# Designing a minibinder for a Selaginella repeat protein

The target is a protein from the spikemoss Selaginella moellendorffii, annotated as "Pentacotripeptide-repeat region of PRORP domain-containing protein"; the sequence used here may be one domain of it. The site is a largely helical surface with adjoining loops, mixing hydrophobic patches with polar and charged side chains.

Target sequence: MNHEVLVRSIRSLASAKDLPRARLLHAQIGSAPGRFLANLLVQMYGKCGAVEEAQRLFDKMPEHNLISWNALLAGYAQNGHCDSAIEAFRAMNLEGDAAPNDISLTNVLAACGHKGLLEMSRECFVSVSSDYGLKQCKEQYSCVVDLLGRLGEIEIAEEIVKAMPFVADDVVWGSVLGACRTQEENGMRAAVQAVDWIAQLNPDNGSCYILLANMYATTNP

Starting binder, 64 residues: MRRFYDRIKRFAGRGDPRLDRALDPMFEQLEARFDRDGRRNDPDRYRYALAFFSVMVRFFRIRR

A model of the two together, with the target as the first chain:
Amino acid sequence: MNHEVLVRSIRSLASAKDLPRARLLHAQIGSAPGRFLANLLVQMYGKCGAVEEAQRLFDKMPEHNLISWNALLAGYAQNGHCDSAIEAFRAMNLEGDAAPNDISLTNVLAACGHKGLLEMSRECFVSVSSDYGLKQCKEQYSCVVDLLGRLGEIEIAEEIVKAMPFVADDVVWGSVLGACRTQEENGMRAAVQAVDWIAQLNPDNGSCYILLANMYATTNP
Amino acid sequence: MRRFYDRIKRFAGRGDPRLDRALDPMFEQLEARFDRDGRRNDPDRYRYALAFFSVMVRFFRIRR
Repeated sequence: MNHEVLVRSIRSLASAKDLPRARLLHAQIGSAPGRFLANLLVQMYGKCGAVEEAQRLFDKMPEHNLISWNALLAGYAQNGHCDSAIEAFRAMNLEGDAAPNDISLTNVLAACGHKGLLEMSRECFVSVSSDYGLKQCKEQYSCVVDLLGRLGEIEIAEEIVKAMPFVADDVVWGSVLGACRTQEENGMRAAVQAVDWIAQLNPDNGSCYILLANMYATTNP
Repeated sequence: MRRFYDRIKRFAGRGDPRLDRALDPMFEQLEARFDRDGRRNDPDRYRYALAFFSVMVRFFRIRR
């Protein structure tokens, strides 16, 4: 199998989340892929939900770079393994193979936010600039908005979307709208505003109007 | 604008140097957005900055 076909196959299996075929392809590659292919395989296993296989492959690699660490972090974050993502991040800092970047910190922040870990999420968000000398990116604000929505802090989440130093997109407003679905009493004003923004940003998104109509039917029998 | 932001930082950071360091890049990004949007001389830029830092203070102080 030539190199280009192999890379394309790895990426295709990752997207399809086809773990059985992913294992077969890994076996065909053998025990000593170069760092480039190993990074792709770690990423593939992470996307397939096989975080233990991703970790085992990562551990067998003779050297790691930023792509290696970010593939492992993303695998844990995407699969809800917050504690493992935090431990991998700590190991990344201790080994010093690569300095964390925006992708590293976004993955950690997303993992903490998905679990509703307010204190840890705030510490991670602050650390971006205070400890790593980076600037908080739009994706990191989106993680904070999602966290706050999960915690029921709709007003603060909405205010961050409006006031953050980035142009909001329909994805971040969608997070606000999704949170409104679970907050019946005080969610209607925020839901109407979020739908208005989503409609301006993506006029073909009919699902936000259906959600709003359902909220009106529930509120105004 | 700088004197205004220094006051907000003291309030938002509560004298914590780590939080003060974190807020500086956020201030820089907010100023950069005003420039990109052509709003460098917008008389309401103080209100927008206050709204942003006010919500960040509330986020930092949520208790759960």

At the start, binder helix 2 runs past target V126 and S130 toward the loops bearing K135 and P165. Helix 3 sets F52, V55 and F59 against mostly hydrophobic surface, and the binder's tail reaches target L118 and E153. Throughout, residues numbered above 100 belong to the target and the rest to the binder.

Every structure here is a prediction, and each effect on binding is computed from the modelled interface rather than measured. Each design is compared with its parent, the best design so far.

## A22E+R58Y

What happens with a glutamate at 22 in helix 2 and a tyrosine at 58 in helix 3? The pair is predicted to destabilize the complex greatly. In the parent, A22 touches target V126, while R58 lies against I156 and forms a salt bridge with E159. The variant cannot be placed reliably. A charge beside valine and the missing ion pair are both plausible causes.

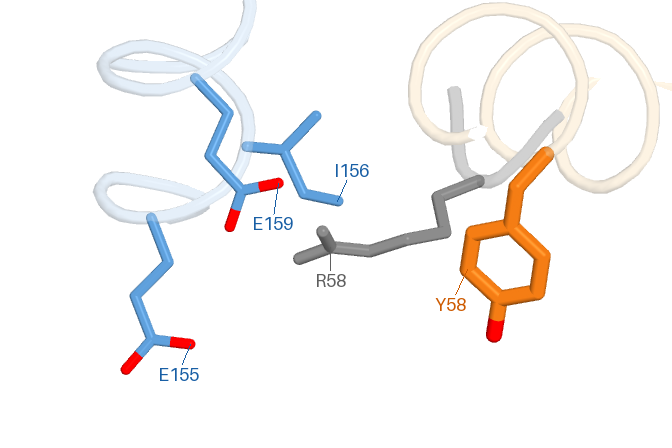
R58Y laid onto the parent's pose near target E155, I156 and E159, with the old side chain gray, the new one orange and target residues blue. In every panel, a dashed line is a polar contact in that particular model; the description keeps to bonds found in a majority of the models.

## R58K+I62E

Can lysine stand in at 58 while the tail's I62 becomes glutamate? Predicted affinity falls sharply, and no dependable pose emerges. Lysine keeps the charge that pairs with target E159. Glutamate, however, puts an acid where I62 touches L118, I156 and the already negative E153. That makes I62E the likelier culprit, though neither swap is tested alone.

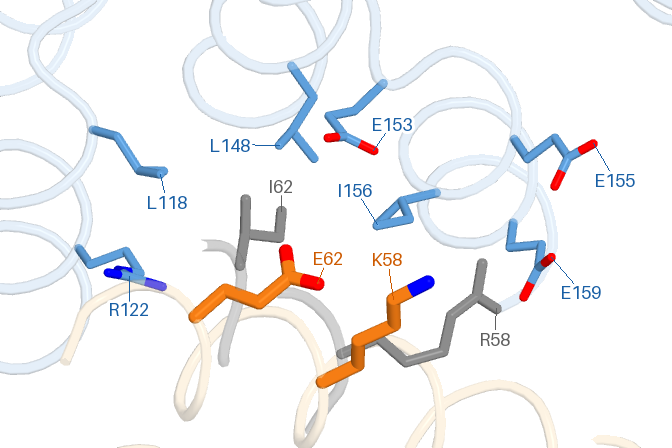
I62E and R58K laid onto the parent's pose, with target L118, E153, I156 and E159.

## F59N+R64A

Suppose F59 in helix 3 becomes asparagine and the terminal arginine becomes alanine: what follows? The predicted effect is strongly negative, and the binder's placement is uncertain. The parent's F59 rests against target R122, V144 and L148, while R64 touches L118 and L151 and pairs with E153. Both replacements are smaller, so they probably give up much of that contact.

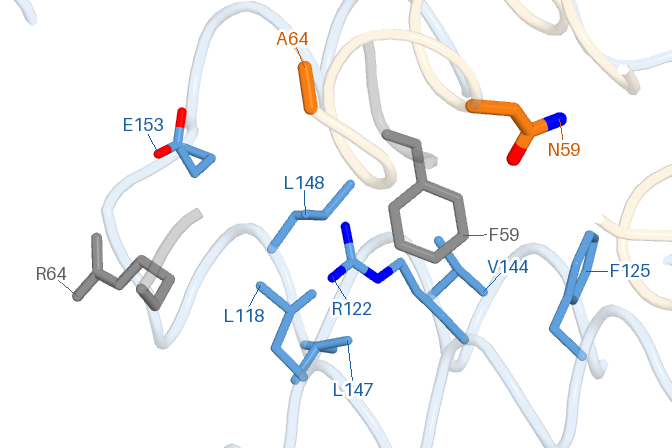
F59N and R64A laid onto the parent's pose, with target L118, R122, V144, L148 and E153.

## A22L

How does leucine fare in place of the small alanine at 22? This swap is predicted to be highly deleterious. Alanine's partner, target V126, would seem to suit a larger hydrophobic residue. Perhaps the branched side chain fits poorly, but without a trustworthy pose there are no new contacts to explain the result.

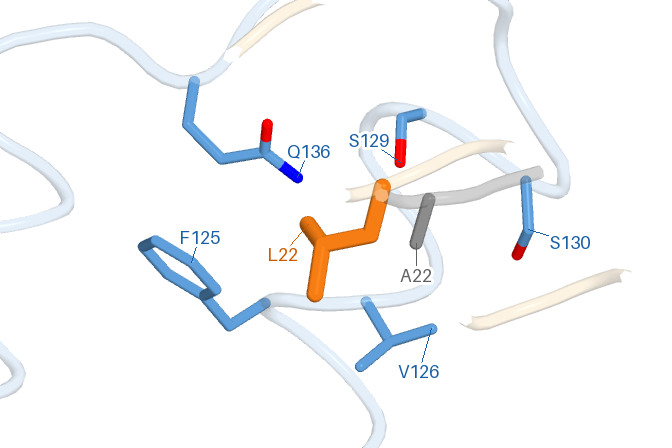
A22L with target F125, V126, S129, S130 and Q136.

## A22F

And phenylalanine at the same position? Predicted affinity rises, and this design becomes the parent. Where alanine reaches only target V126, the ring also meets F125 and Q136, and a backbone hydrogen bond links F22 with S130. Given the leucine result, bulk and hydrophobicity cannot be the whole explanation. A flat aromatic ring probably suits the surface beside F125.

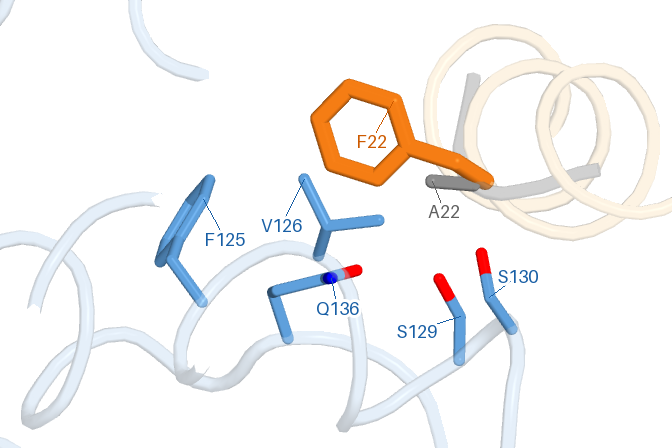
A22F with target F125, V126, S129, S130 and Q136.

## R21Y

What does a second ring do next door, in place of R21? It is predicted to destabilize the complex severely. Arginine makes hydrogen bonds involving the backbone with target S129 and S130. Tyrosine still bonds to S130 and adds contact with V126, but the S129 link goes, and binder R18 loses its salt bridge to E123 and its hold on S130. Disturbing this polar network may cost more than the ring supplies.

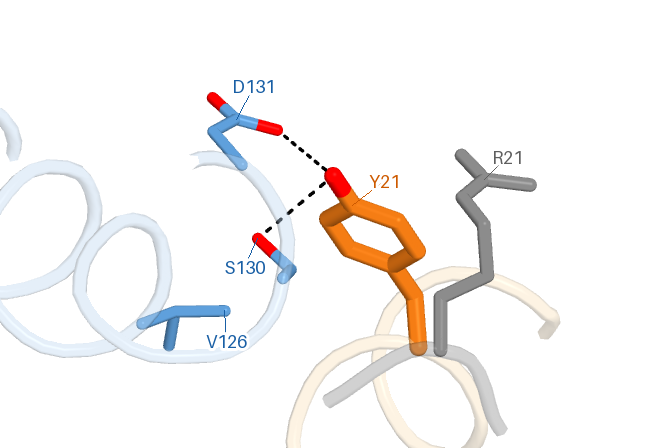
R21Y near target V126, S130 and D131, with the parent laid onto the new pose.

## Q29L

Does it matter if glutamine 29 in helix 2 becomes the similarly sized leucine? Predicted affinity falls a long way. Glutamine touches target P165 and F166 and hydrogen-bonds to the backbone of Q136. Leucine lies against K135 and P165, but its side chain cannot form that bond, which suggests that the amide matters. Binder R18 also loses its salt bridge to D131.

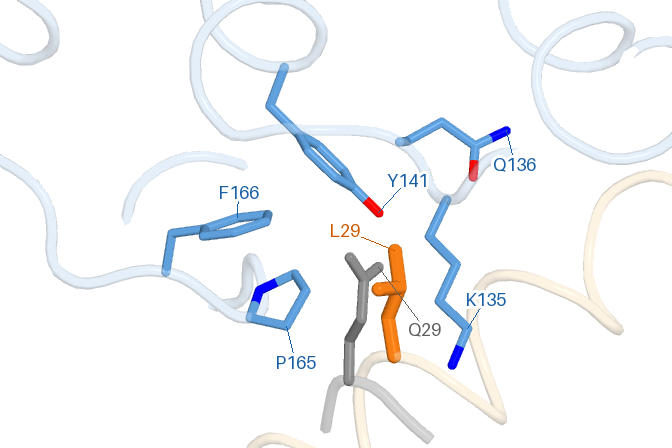
Q29L with target K135, Q136, P165 and F166.

## F52W

What comes of enlarging F52 in helix 3 to tryptophan? The predicted effect is negative. Phenylalanine nestles among target Y141, A163, M164 and P165, whereas tryptophan keeps only A163. Binder F22 also loses its links to S130 and Q136. The larger ring apparently cannot settle into the same space.

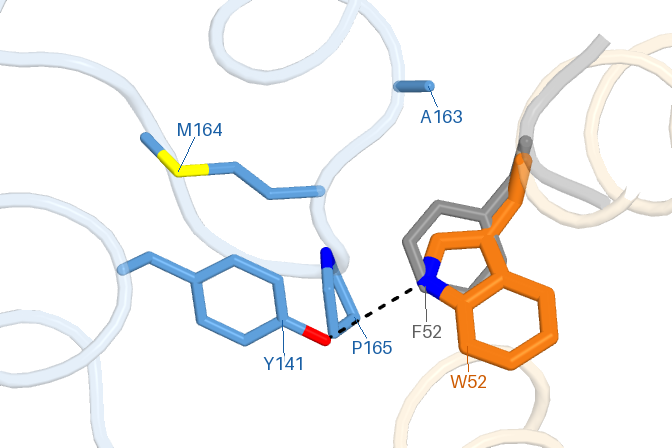
F52W with target Y141, A163, M164 and P165.

## Y48H+I62L

How about histidine at 48 in helix 3, together with leucine at 62 in the tail? The pair is predicted to stabilize the complex, and both swaps join A22F in the parent. Y48 has no consistent partner, but histidine touches target A163 and hydrogen-bonds to its backbone. Leucine preserves isoleucine's contacts with L118, E153 and I156 and its backbone bond with R122. The new histidine bond is an attractive explanation, although the swaps arrive together and helix 2 contacts shift too.

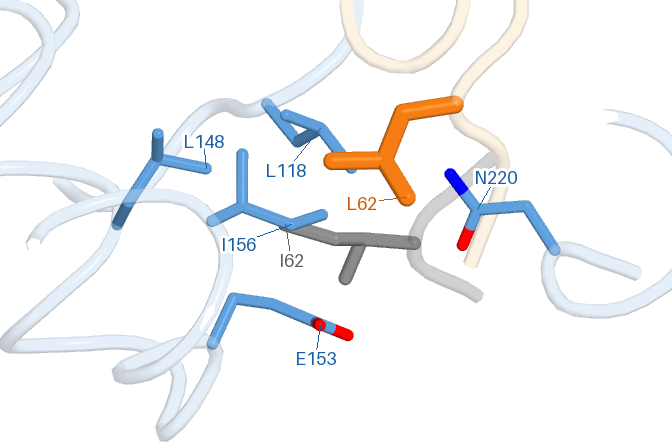
I62L near target L118, L148, E153 and I156, with the previous parent laid onto the new pose.

## R58W+R64L

Can the arginines at 58 and 64 give way to tryptophan and leucine? The change is predicted to be strongly deleterious, leaving no reliable bound arrangement. In the parent, R58 pairs with target E159, and R64 touches L118 and hydrogen-bonds to the backbone of L151. Losing those polar interactions may be responsible, as may tryptophan's bulk.

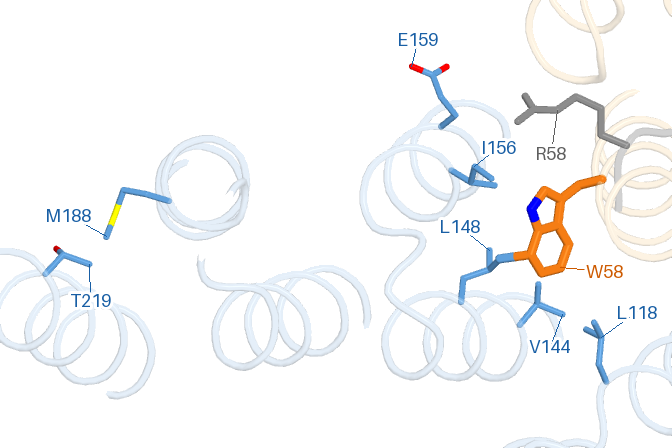
R58W with target residues including L148, I156 and E159.

## P25T

What if the proline within helix 2 becomes threonine? The swap is predicted to be neutral, so the parent keeps P25. Threonine retains the contact with target S129 and adds K135, while binder Q29 loses K135 and M26 loses F125. The gains and losses seem to cancel.

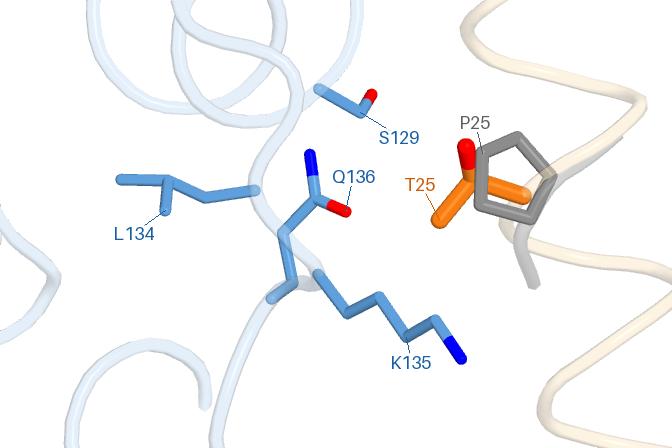
P25T with target S129, L134, K135 and Q136.

## Q29L+M56I

How does leucine at 29 behave when M56 in helix 3 also becomes isoleucine? Predicted affinity falls steeply. Position 29 again loses its hydrogen bond to target Q136, and now keeps only K135. Methionine reaches Y141 and I160, but the shorter, branched isoleucine makes no lasting contact. Since Q29L alone is already costly in an earlier parent, the share due to M56I is unclear.

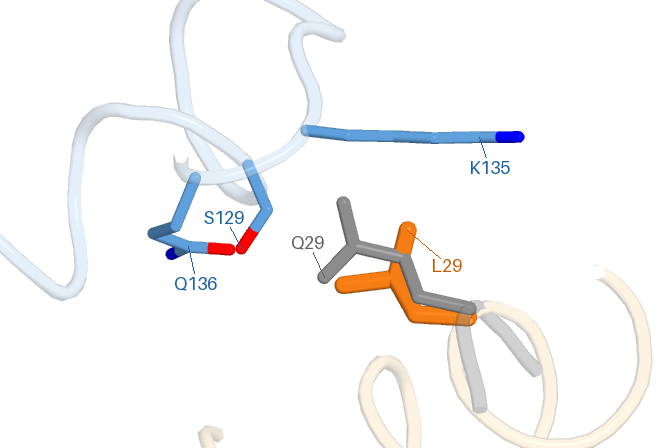
Q29L near target S129, K135 and Q136, with the parent laid onto the new pose.

## M26Q+Y46K

What do glutamine at 26 in helix 2 and lysine at 46 in helix 3 bring? Predicted affinity stays about level, and neither is carried forward. Methionine touches target F125 and Q136. Glutamine gives up F125 but hydrogen-bonds to Q136 and Y141, plausibly an even trade. Position 46 has no regular partner with either side chain.

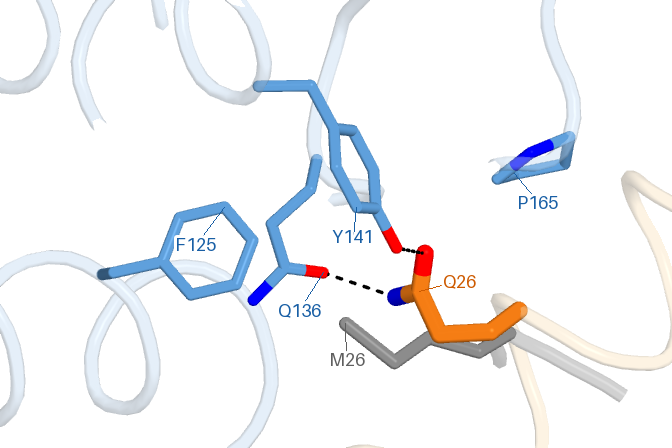
M26Q with target F125, Q136, Y141 and P165.

## V55A

What is the effect of trimming V55 in helix 3 to alanine? It is predicted to be about neutral, and valine stays. Valine sits against target I156, E159 and I160, which alanine only grazes. These contacts evidently add little in the model: a residue can lie in the interface without carrying it.

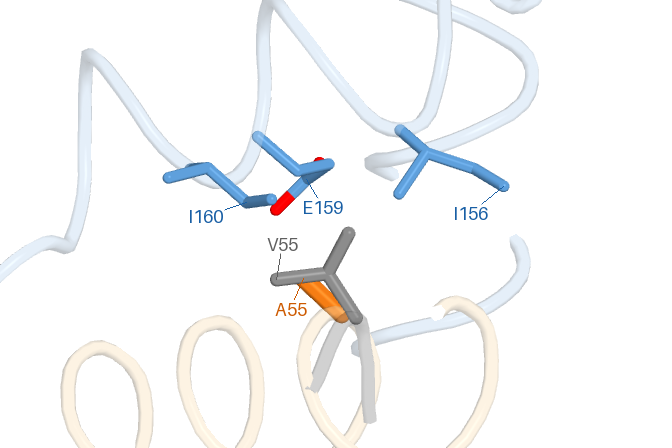
V55A with target I156, E159 and I160.

## N41D

Does turning N41 into a negatively charged aspartate alter anything? Predicted affinity is essentially unchanged, and the parent stands. Neither residue engages the target steadily from this binder loop, which fits the outcome. Binder R33 loses a hydrogen bond to the backbone of M164 at no apparent cost.

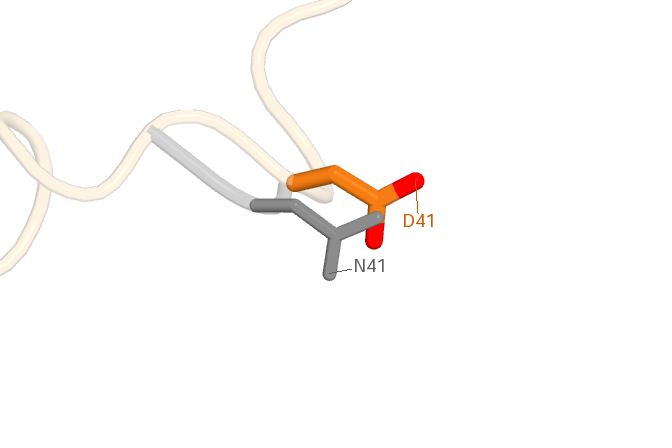
N41D, with no target residue near enough to be drawn.

## E28N+F52L

Where do asparagine at 28 in helix 2 and leucine at 52 lead? Together they are predicted to destabilize the complex greatly. Asparagine loses glutamate's salt bridge to target K135. Leucine, like tryptophan before it, keeps A163 but loses Y141, M164 and P165. This supports a close fit for phenylalanine, although the missing salt bridge may also contribute.

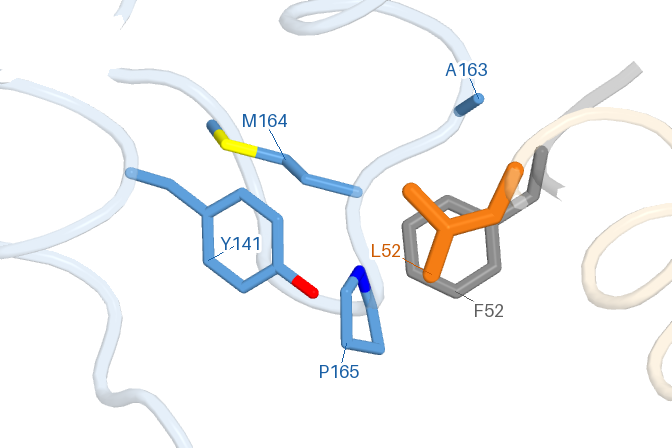
F52L with target Y141, A163, M164 and P165.

## D44N+F60H

What happens when helix 3 takes asparagine at 44 and histidine at 60? The predicted effect is negligible, and the parent is retained. Position 44 makes no persistent contact either way. Histidine loses phenylalanine's contact with target V126 but keeps the backbone hydrogen bond with R122, suggesting that this phenyl ring is replaceable.

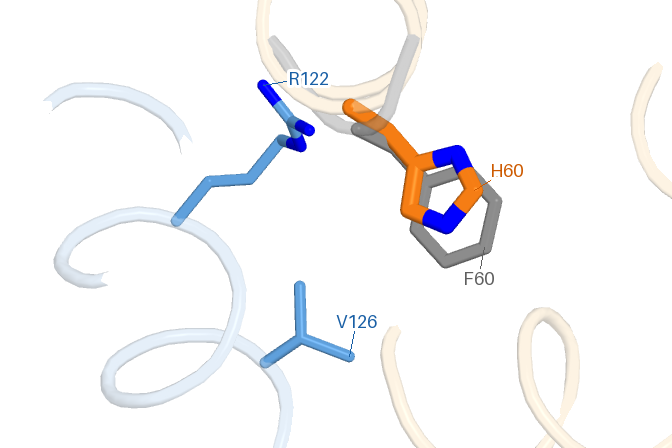
F60H with target R122 and V126.

## The resulting design

The best design overall is A22F+Y48H+I62L. Its predicted affinity is far above that of the starting binder, and its interface is modelled with confidence.

Final sequence: MRRFYDRIKRFAGRGDPRLDRFLDPMFEQLEARFDRDGRRNDPDRYRHALAFFSVMVRFFRLRR

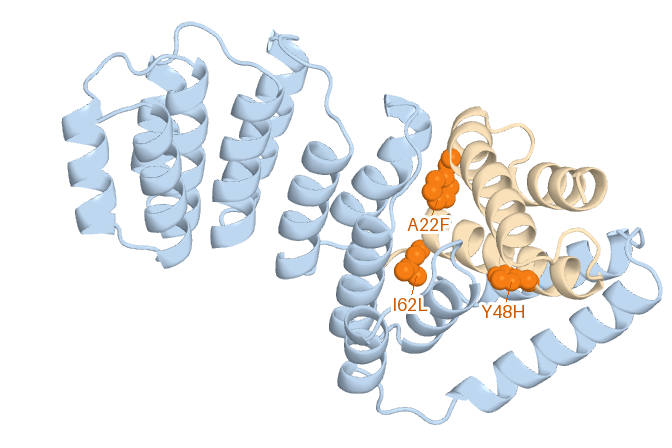
The whole final complex, with the target pale blue, the binder pale orange and the side chains of A22F, Y48H and I62L as orange spheres.

## What this target wants from a binder

On helix 2, the predictions favor phenylalanine at 22 against target F125 and V126, flanked by polar side chains: arginine at 21 beside S130, and glutamine at 29 bonding to the backbone of Q136. On helix 3, they favor phenylalanine at 52, fitted among Y141, A163, M164 and P165. Histidine at 48 and leucine at 62 are favored as a pair.

Evidence from combined swaps, which is less certain, supports keeping F59, M56 and a hydrophobic residue at 62. The same goes for an acid at 28 facing target K135, a base at 58 facing E159, and the terminal R64. Positions 25, 26, 41, 44, 46, 55 and 60 accept the swaps tried with little predicted change.

The predictions argue against leucine at 22 or 29, tyrosine at 21, a larger ring at 52 and, more tentatively, leucine at 52 or acids at 22 and 62. Overall, they favor hydrophobic side chains of a matching shape, with the surrounding hydrogen bonds and salt bridges largely preserved.